Scientist: The target is a bacterial type II toxin-antitoxin system RelE/ParE family toxin: MSLRIEWTPAAERDIRSLDRVTRERIRQAVSRFAASGYGDVTRLQGYAREWRLRVGQWRVRFTLLADAQTLVVLRILPRGQAYRT

The starting minibinder is: MRQARELFAAVEADEDMPSALKQLLLTDLRAVLENPSAAKRALEVLRGVFAVLMDKQIEAVRRSPGGSPEEVRQLQQVDEDVLDEYDREARRLQ

The predicted pose of the binder on its target:
């Protein structure tokens, strides 16, 4: 069984800003994780229902819907919390 | 710590769980089991895992032809009680 994948408008904007090779790498990584559980995931701190999937220098932040069957991609951010621009 | 092991076993045994969901929850629980001294972090993780498991159970009852609104309400009450207990314990660690 696979999780369904949904993308927020913010996540769509994030991935559109990346070059084609990077976009495909990230889409493949998210798809592989949703299908098989393969991937480097960590829960974000706090009581938020949010995790991140590491893809090279990129972090895919995501949550689960209440149906527990849908993965929602929230953001795609470069590593490092000091990025200002 | 015993709670983390019990939840781990329950997640492993669940044959009706998508593989990605299973890996998310097992990864969370494994991190708790490997670092037992981080009590506040452990409560946060256990709370999160329990909430996801309860969401799954509630959804399954809702989809069931024999599922009743009373059964859903009882599950929701158990969910609220358990989450409140985790929150109270987390406050005690302040």
């Amino acid at each position: 069984m696979s999780l369904r994948i949904e993308w927020t408008p913010a996540a769509e904007r994030d991935i559109r800003s990346l070059d084609r090779v990077t976009r495909e790498r990230i889409r493949q990584a998210v798809s592989r994780f949703a299908a098989s559980g393969y991937g480097d995931v960590t829960r974000l701190q706090g009581y938020a229902r949010e995790w991140r999937l590491r893809v090279g220098q990129w972090r895919v932040r995501f949550t689960l819907l209440a149906d527990a069957q849908t993965l929602v991609v929230l953001r795609i951010l470069p590593r490092g919390q000091a990025y200002r621009t | 710590m015993r709670q983390a092991r019990e939840l781990f076993a329950a997640v492993e045994a669940d044959e009706d769980m998508p593989s990605a969901l299973k890996q998310l929850l097992l990864t969370d629980l494994r991190a708790v089991l490997e670092n037992p001294s981080a009590a506040k972090r452990a409560l946060e993780v256990l709370r999160g895992v329990f909430a996801v498991l309860m969401d799954k159970q509630i959804e399954a009852v809702r989809r069931s032809p024999g599922g009743s609104p009373e059964e859903v309400r009882q599950l929701q009450q158990v969910d609220e009680d358990v989450l409140d207990e985790y929150d109270r314990e987390a406050r005690r660690l302040q």

Colleague: All structures and binding effects here are computed predictions, not measurements.

Scientist: What happens to binding if I mutate the binder's Val52 to Glu?

Colleague: Predicted binding decreases. Val52, in helix 3, rests against target Leu64, while the variant has no reliable pose. A charge probably suits that hydrophobic neighbour poorly. The starting design remains our reference.

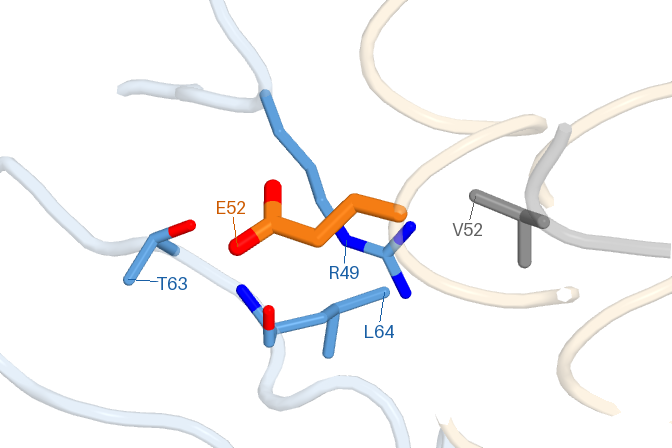
Val52 to Glu overlaid on the reference pose, with the old side chain gray, the new orange, and target Arg49, Thr63 and Leu64 blue. The close-ups each come from a single predicted structure, whose polar contacts are dashed; the description keeps to bonds found in a majority of the models.

Scientist: Does Val52 to Asp improve or worsen binding?

Colleague: It worsens predicted binding, again leaving the pose uncertain. Shortening the acid doesn't rescue it, consistent with negative charge being unwelcome beside target Leu64.

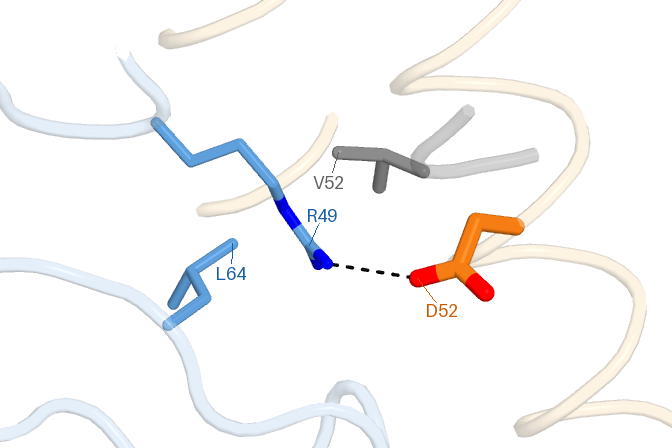
Val52 to Asp, with target Arg49 and Leu64.

Scientist: With Glu89 to Ala, would the binder hold on more firmly?

Colleague: Yes, it is predicted to, and this becomes the reference. Neither side chain at this helix 4 position touches the target consistently, so contacts don't explain the gain.

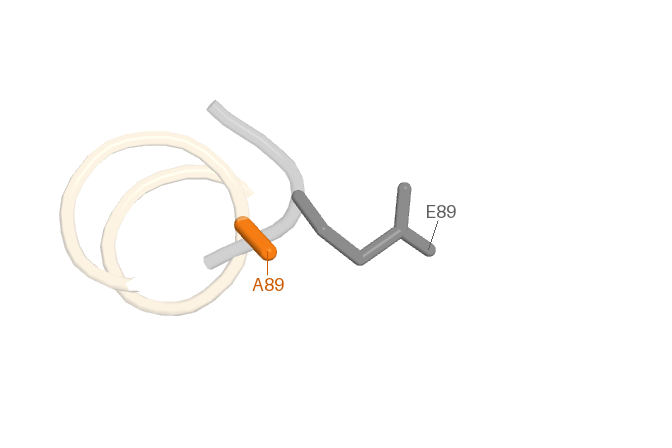
Glu89 to Ala, with no target residue close enough to draw.

Scientist: Is binding lost with Asp16 to Gly?

Colleague: Predicted binding declines, so Asp stays. This loop residue grazes target Met1, whereas glycine makes no lasting contact. Extra flexibility may loosen the loop.

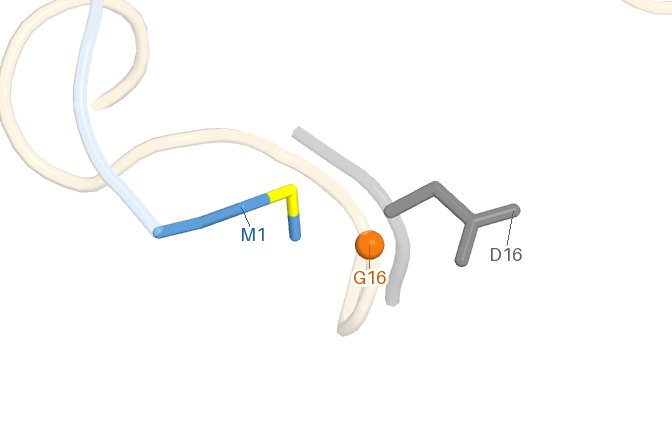
Asp16 to Gly, with target Met1.

Scientist: Suppose I introduce Gly48 to Arg and Glu59 to Ala. What happens?

Colleague: Predicted binding falls sharply, with no dependable pose. In the reference's helix 3, Gly48 brushes target Arg43 and Glu59 lies against target Asp67. A new arginine could crowd and repel Arg43, but either mutation might be responsible.

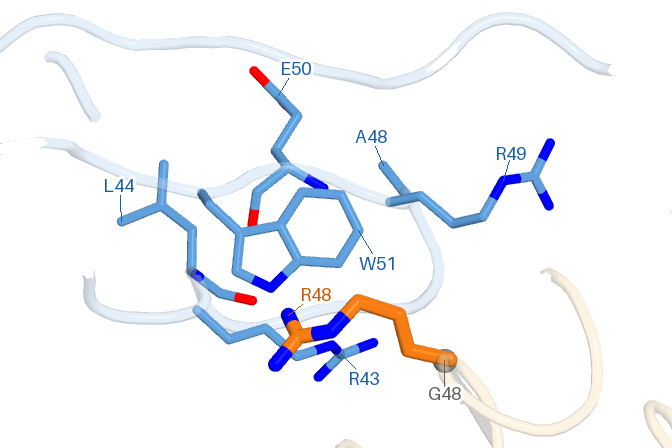
Gly48 to Arg overlaid on the reference pose, with target residues including Arg43, Arg49 and Trp51.

Scientist: Does Leu21 to Lys help or hurt?

Colleague: It hurts predicted binding badly. Leu21, in helix 2, lightly touches target Leu3, Leu64 and Ala68, and the variant can't be placed reliably. Lysine probably pays heavily for bringing a charge into those nonpolar surroundings.

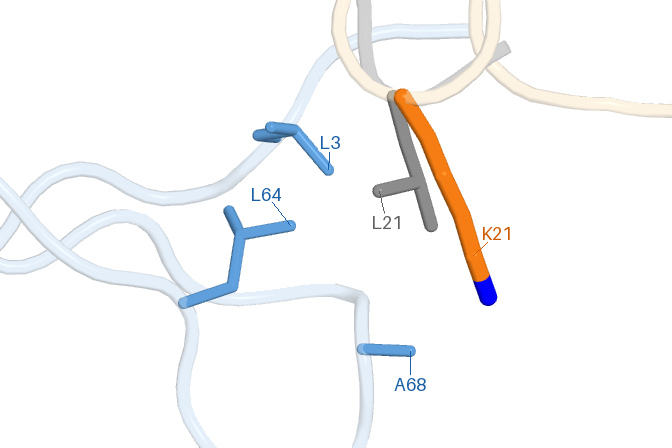
Leu21 to Lys, with target Leu3, Leu64 and Ala68.

Scientist: Would Asp16 to Ile give a firmer hold?

Colleague: No, the modelled hold is much weaker, and the pose is uncertain. Aspartate's faint contact with target Met1 hardly explains that. Perhaps isoleucine, which branches next to the backbone, fits the loop's shape poorly.

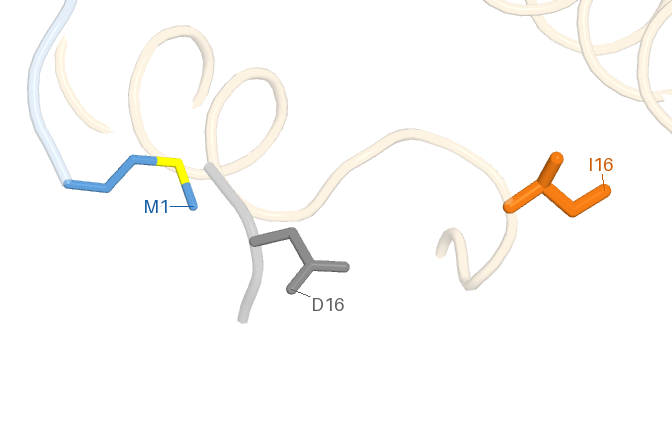
Asp16 to Ile overlaid on the reference pose, with target Met1.

Scientist: Do we lose binding with Ala20 to Glu plus Arg47 to Tyr?

Colleague: Yes, predicted binding drops steeply, and no clear pose emerges. The binder's Ala20 nestles against target Leu3, Phe33 and Ala34, while its Arg47 has no regular partner. Glutamate seems too large and charged for that patch, though the pair doesn't isolate its effect.

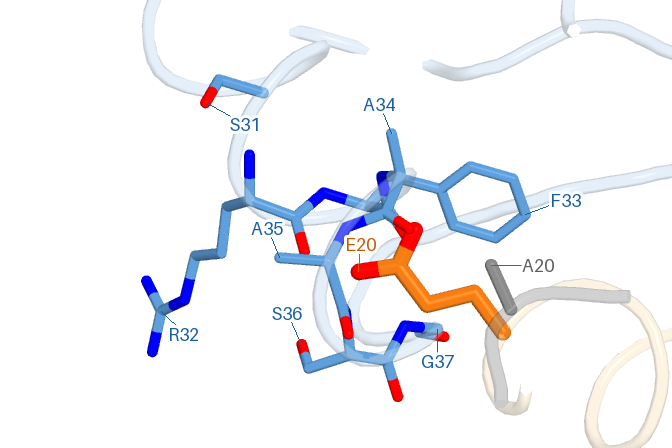
Ala20 to Glu overlaid on the reference pose, with target residues including Phe33, Ala34 and Ser36.

Scientist: What if I combine Val45 to Ser with Arg47 to Phe?

Colleague: Predicted binding decreases. In helix 3, serine gives up valine's light contact with target Arg43, and position 47 has no consistent contact before or after. Binder Tyr86 newly meets target Ala48, apparently without compensating.

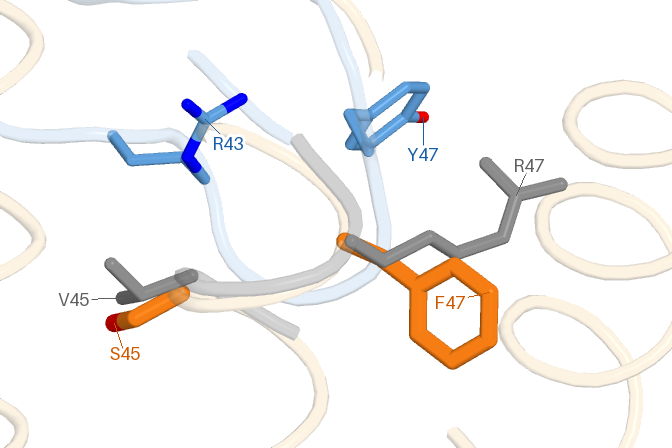
Val45 to Ser and Arg47 to Phe, with target Arg43 and Tyr47.

Scientist: Is Leu24 to Val better or worse for binding?

Colleague: Far worse, by prediction. From helix 2, Leu24 reaches a hydrophobic cluster of target Phe33, Val41, Trp51 and Phe62. The variant has no trustworthy pose, probably because valine is too short to fill that space.

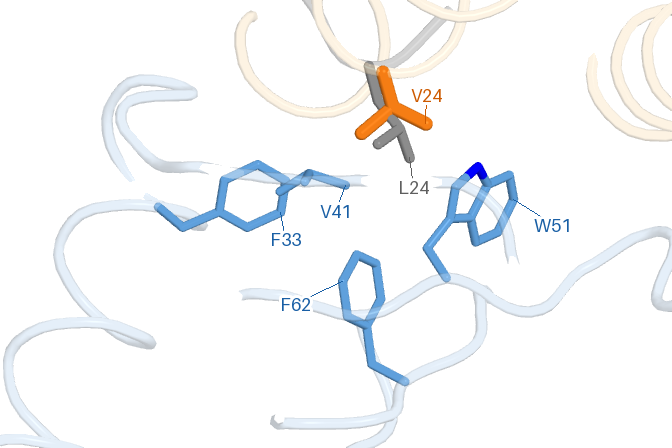
Leu24 to Val, with target Phe33, Val41, Trp51 and Phe62.

Scientist: Would Arg47 to Phe alone tighten the hold?

Colleague: No, the predicted hold is far looser, with the pose unresolved. Binder Arg47 has no stable target contact to lose, so the cause is unclear. The earlier pair fares less badly, suggesting that Ser45 softens the damage.

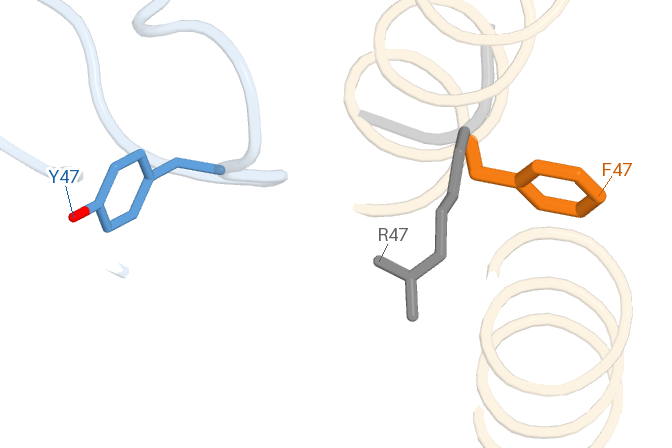
Arg47 to Phe, with target Tyr47.

Scientist: Is binding lost with Asp28 to Trp?

Colleague: Yes, computed binding declines greatly. Asp28, in helix 2, lies against target Arg43 and hydrogen-bonds to target Trp51, while the variant has no convincing pose. Tryptophan adds bulk and removes the carboxylate that probably suits both partners.

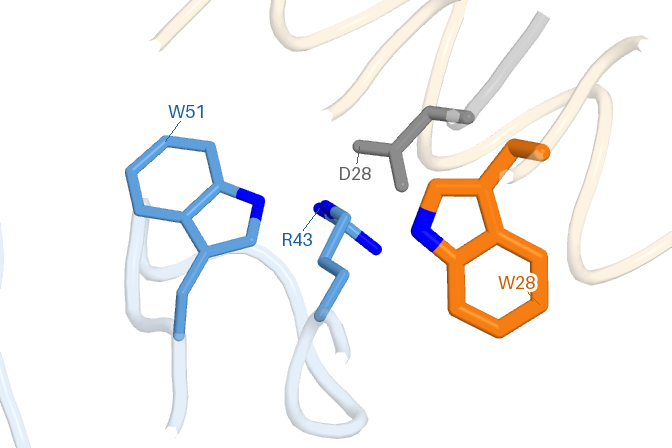
Asp28 to Trp overlaid on the reference pose, with target Arg43 and Trp51.

Scientist: What happens with Leu24 to Arg and Glu59 to Val together?

Colleague: Predicted binding plunges, leaving no reliable pose. Burying arginine in the target's hydrophobic cluster is a plausible cause, but disturbing binder Glu59's contact with target Asp67 could contribute. The reference still carries only Glu89 to Ala.

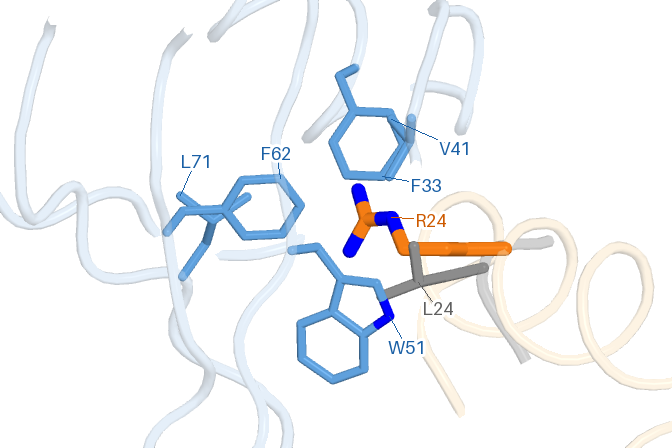
Leu24 to Arg overlaid on the reference pose, with target Phe33, Val41, Trp51, Phe62 and Leu71.

Scientist: Does Asp16 to Gly with Lys56 to Tyr improve or worsen binding?

Colleague: It improves predicted binding, and both join the reference. Position 16 still grazes target Met1. In helix 3, Lys56 brushes target Ala68, and tyrosine reaches Gln69 too, while binder Val52 loses its packing against target Leu64. Since Gly16 alone ranks worse, tyrosine probably drives the gain, at least in this pairing.

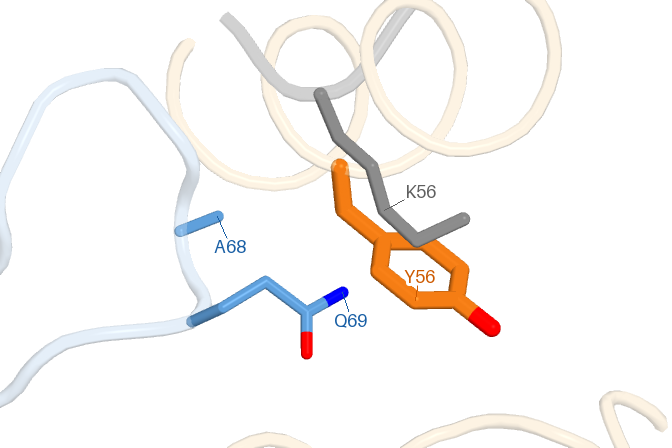
Lys56 to Tyr, with target Ala68 and Gln69.

Scientist: Would the binder grip more firmly with Val49 to Met?

Colleague: No, less firmly in the prediction. Both side chains skim target Arg43 from helix 3, but binder Asp28 loses its hydrogen bond to target Trp51. The longer methionine may disturb that neighbouring arrangement.

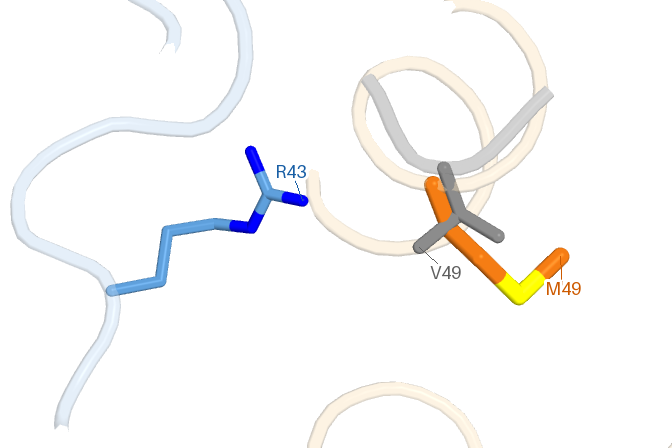
Val49 to Met, with target Arg43.

Scientist: Do we lose binding with Val49 to Ile?

Colleague: Yes, a large decline is predicted, so valine stays. The slight contact with target Arg43 disappears, which seems too little to explain it. Alongside methionine, this suggests there is little spare room here.

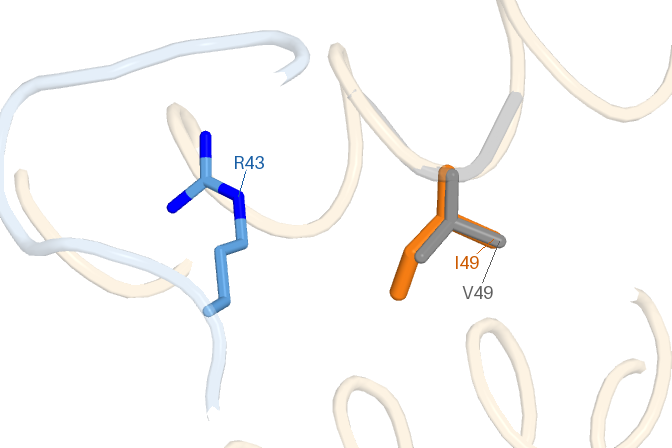
Val49 to Ile, with target Arg43.

Scientist: Suppose I introduce Asp79 to Arg. What happens?

Colleague: Predicted binding increases, making this the reference. Asp79, in helix 4, has no persistent target contact, whereas arginine sits near target Arg49. Like charges should repel, so that proximity doesn't explain the improvement.

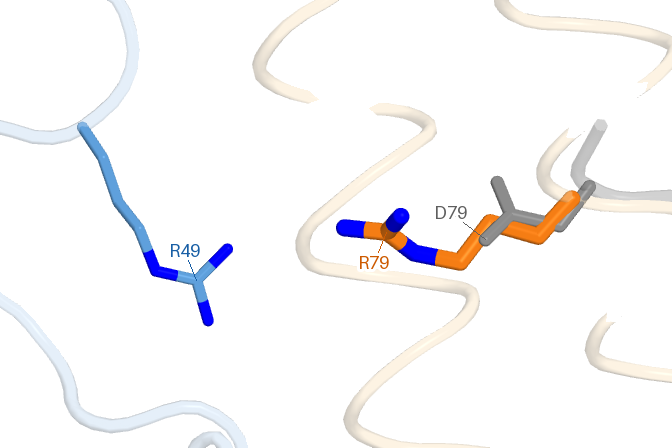
Asp79 to Arg, with target Arg49.

Scientist: Does Ala20 to Thr with Val49 to Arg help or hurt?

Colleague: It hurts predicted binding severely, with no credible pose. Threonine may crowd alanine's niche against target Leu3, Phe33 and Ala34, while arginine may repel target Arg43, which valine only brushes. Their effects can't be separated, and neither is kept.

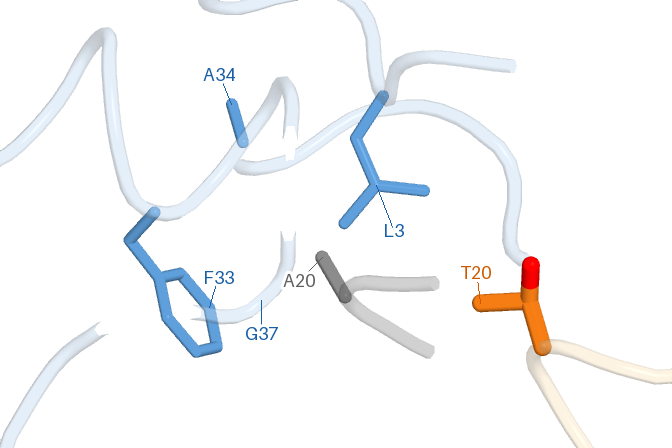
Ala20 to Thr overlaid on the reference pose, with target Leu3, Phe33, Ala34 and Gly37.

Scientist: Which design ranks best overall?

Colleague: The one carrying Asp16 to Gly, Lys56 to Tyr, Asp79 to Arg and Glu89 to Ala. It has a confidently modelled interface and far better predicted binding than the start: MRQARELFAAVEADEGMPSALKQLLLTDLRAVLENPSAAKRALEVLRGVFAVLMDYQIEAVRRSPGGSPEEVRQLQQVREDVLDEYDRAARRLQ

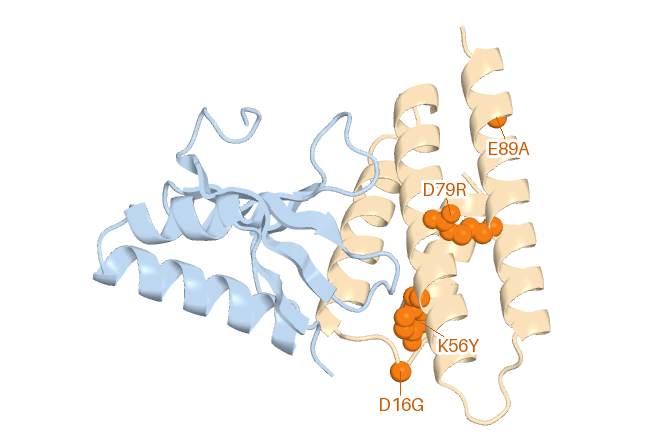
The final complex, with the target pale blue, the binder pale orange and side chains that differ from the start as orange spheres.

Scientist: What does this target want from a binder?

Colleague: The predictions favor a hydrophobic anchor on helix 2: a small Ala20 against target Leu3, Phe33 and Ala34, a nonpolar Leu21, and Leu24 reaching target Phe33, Val41, Trp51, Phe62 and Leu64. Acids complement the nearby arginines. Binder Asp28 forms a salt bridge with target Arg43 and a hydrogen bond with target Trp51, and binder Asp55 pairs with target Arg49, although no variant tests that position.

Elsewhere on the binder, they favor keeping Arg47, Val49 and Val52 and adding Tyr56 with Gly16, plus Arg79 and Ala89, whose benefits remain unexplained. They disfavor shortening Leu24, putting bulk in place of Asp28, enlarging Val49, and bringing charge against the target's hydrophobic patch.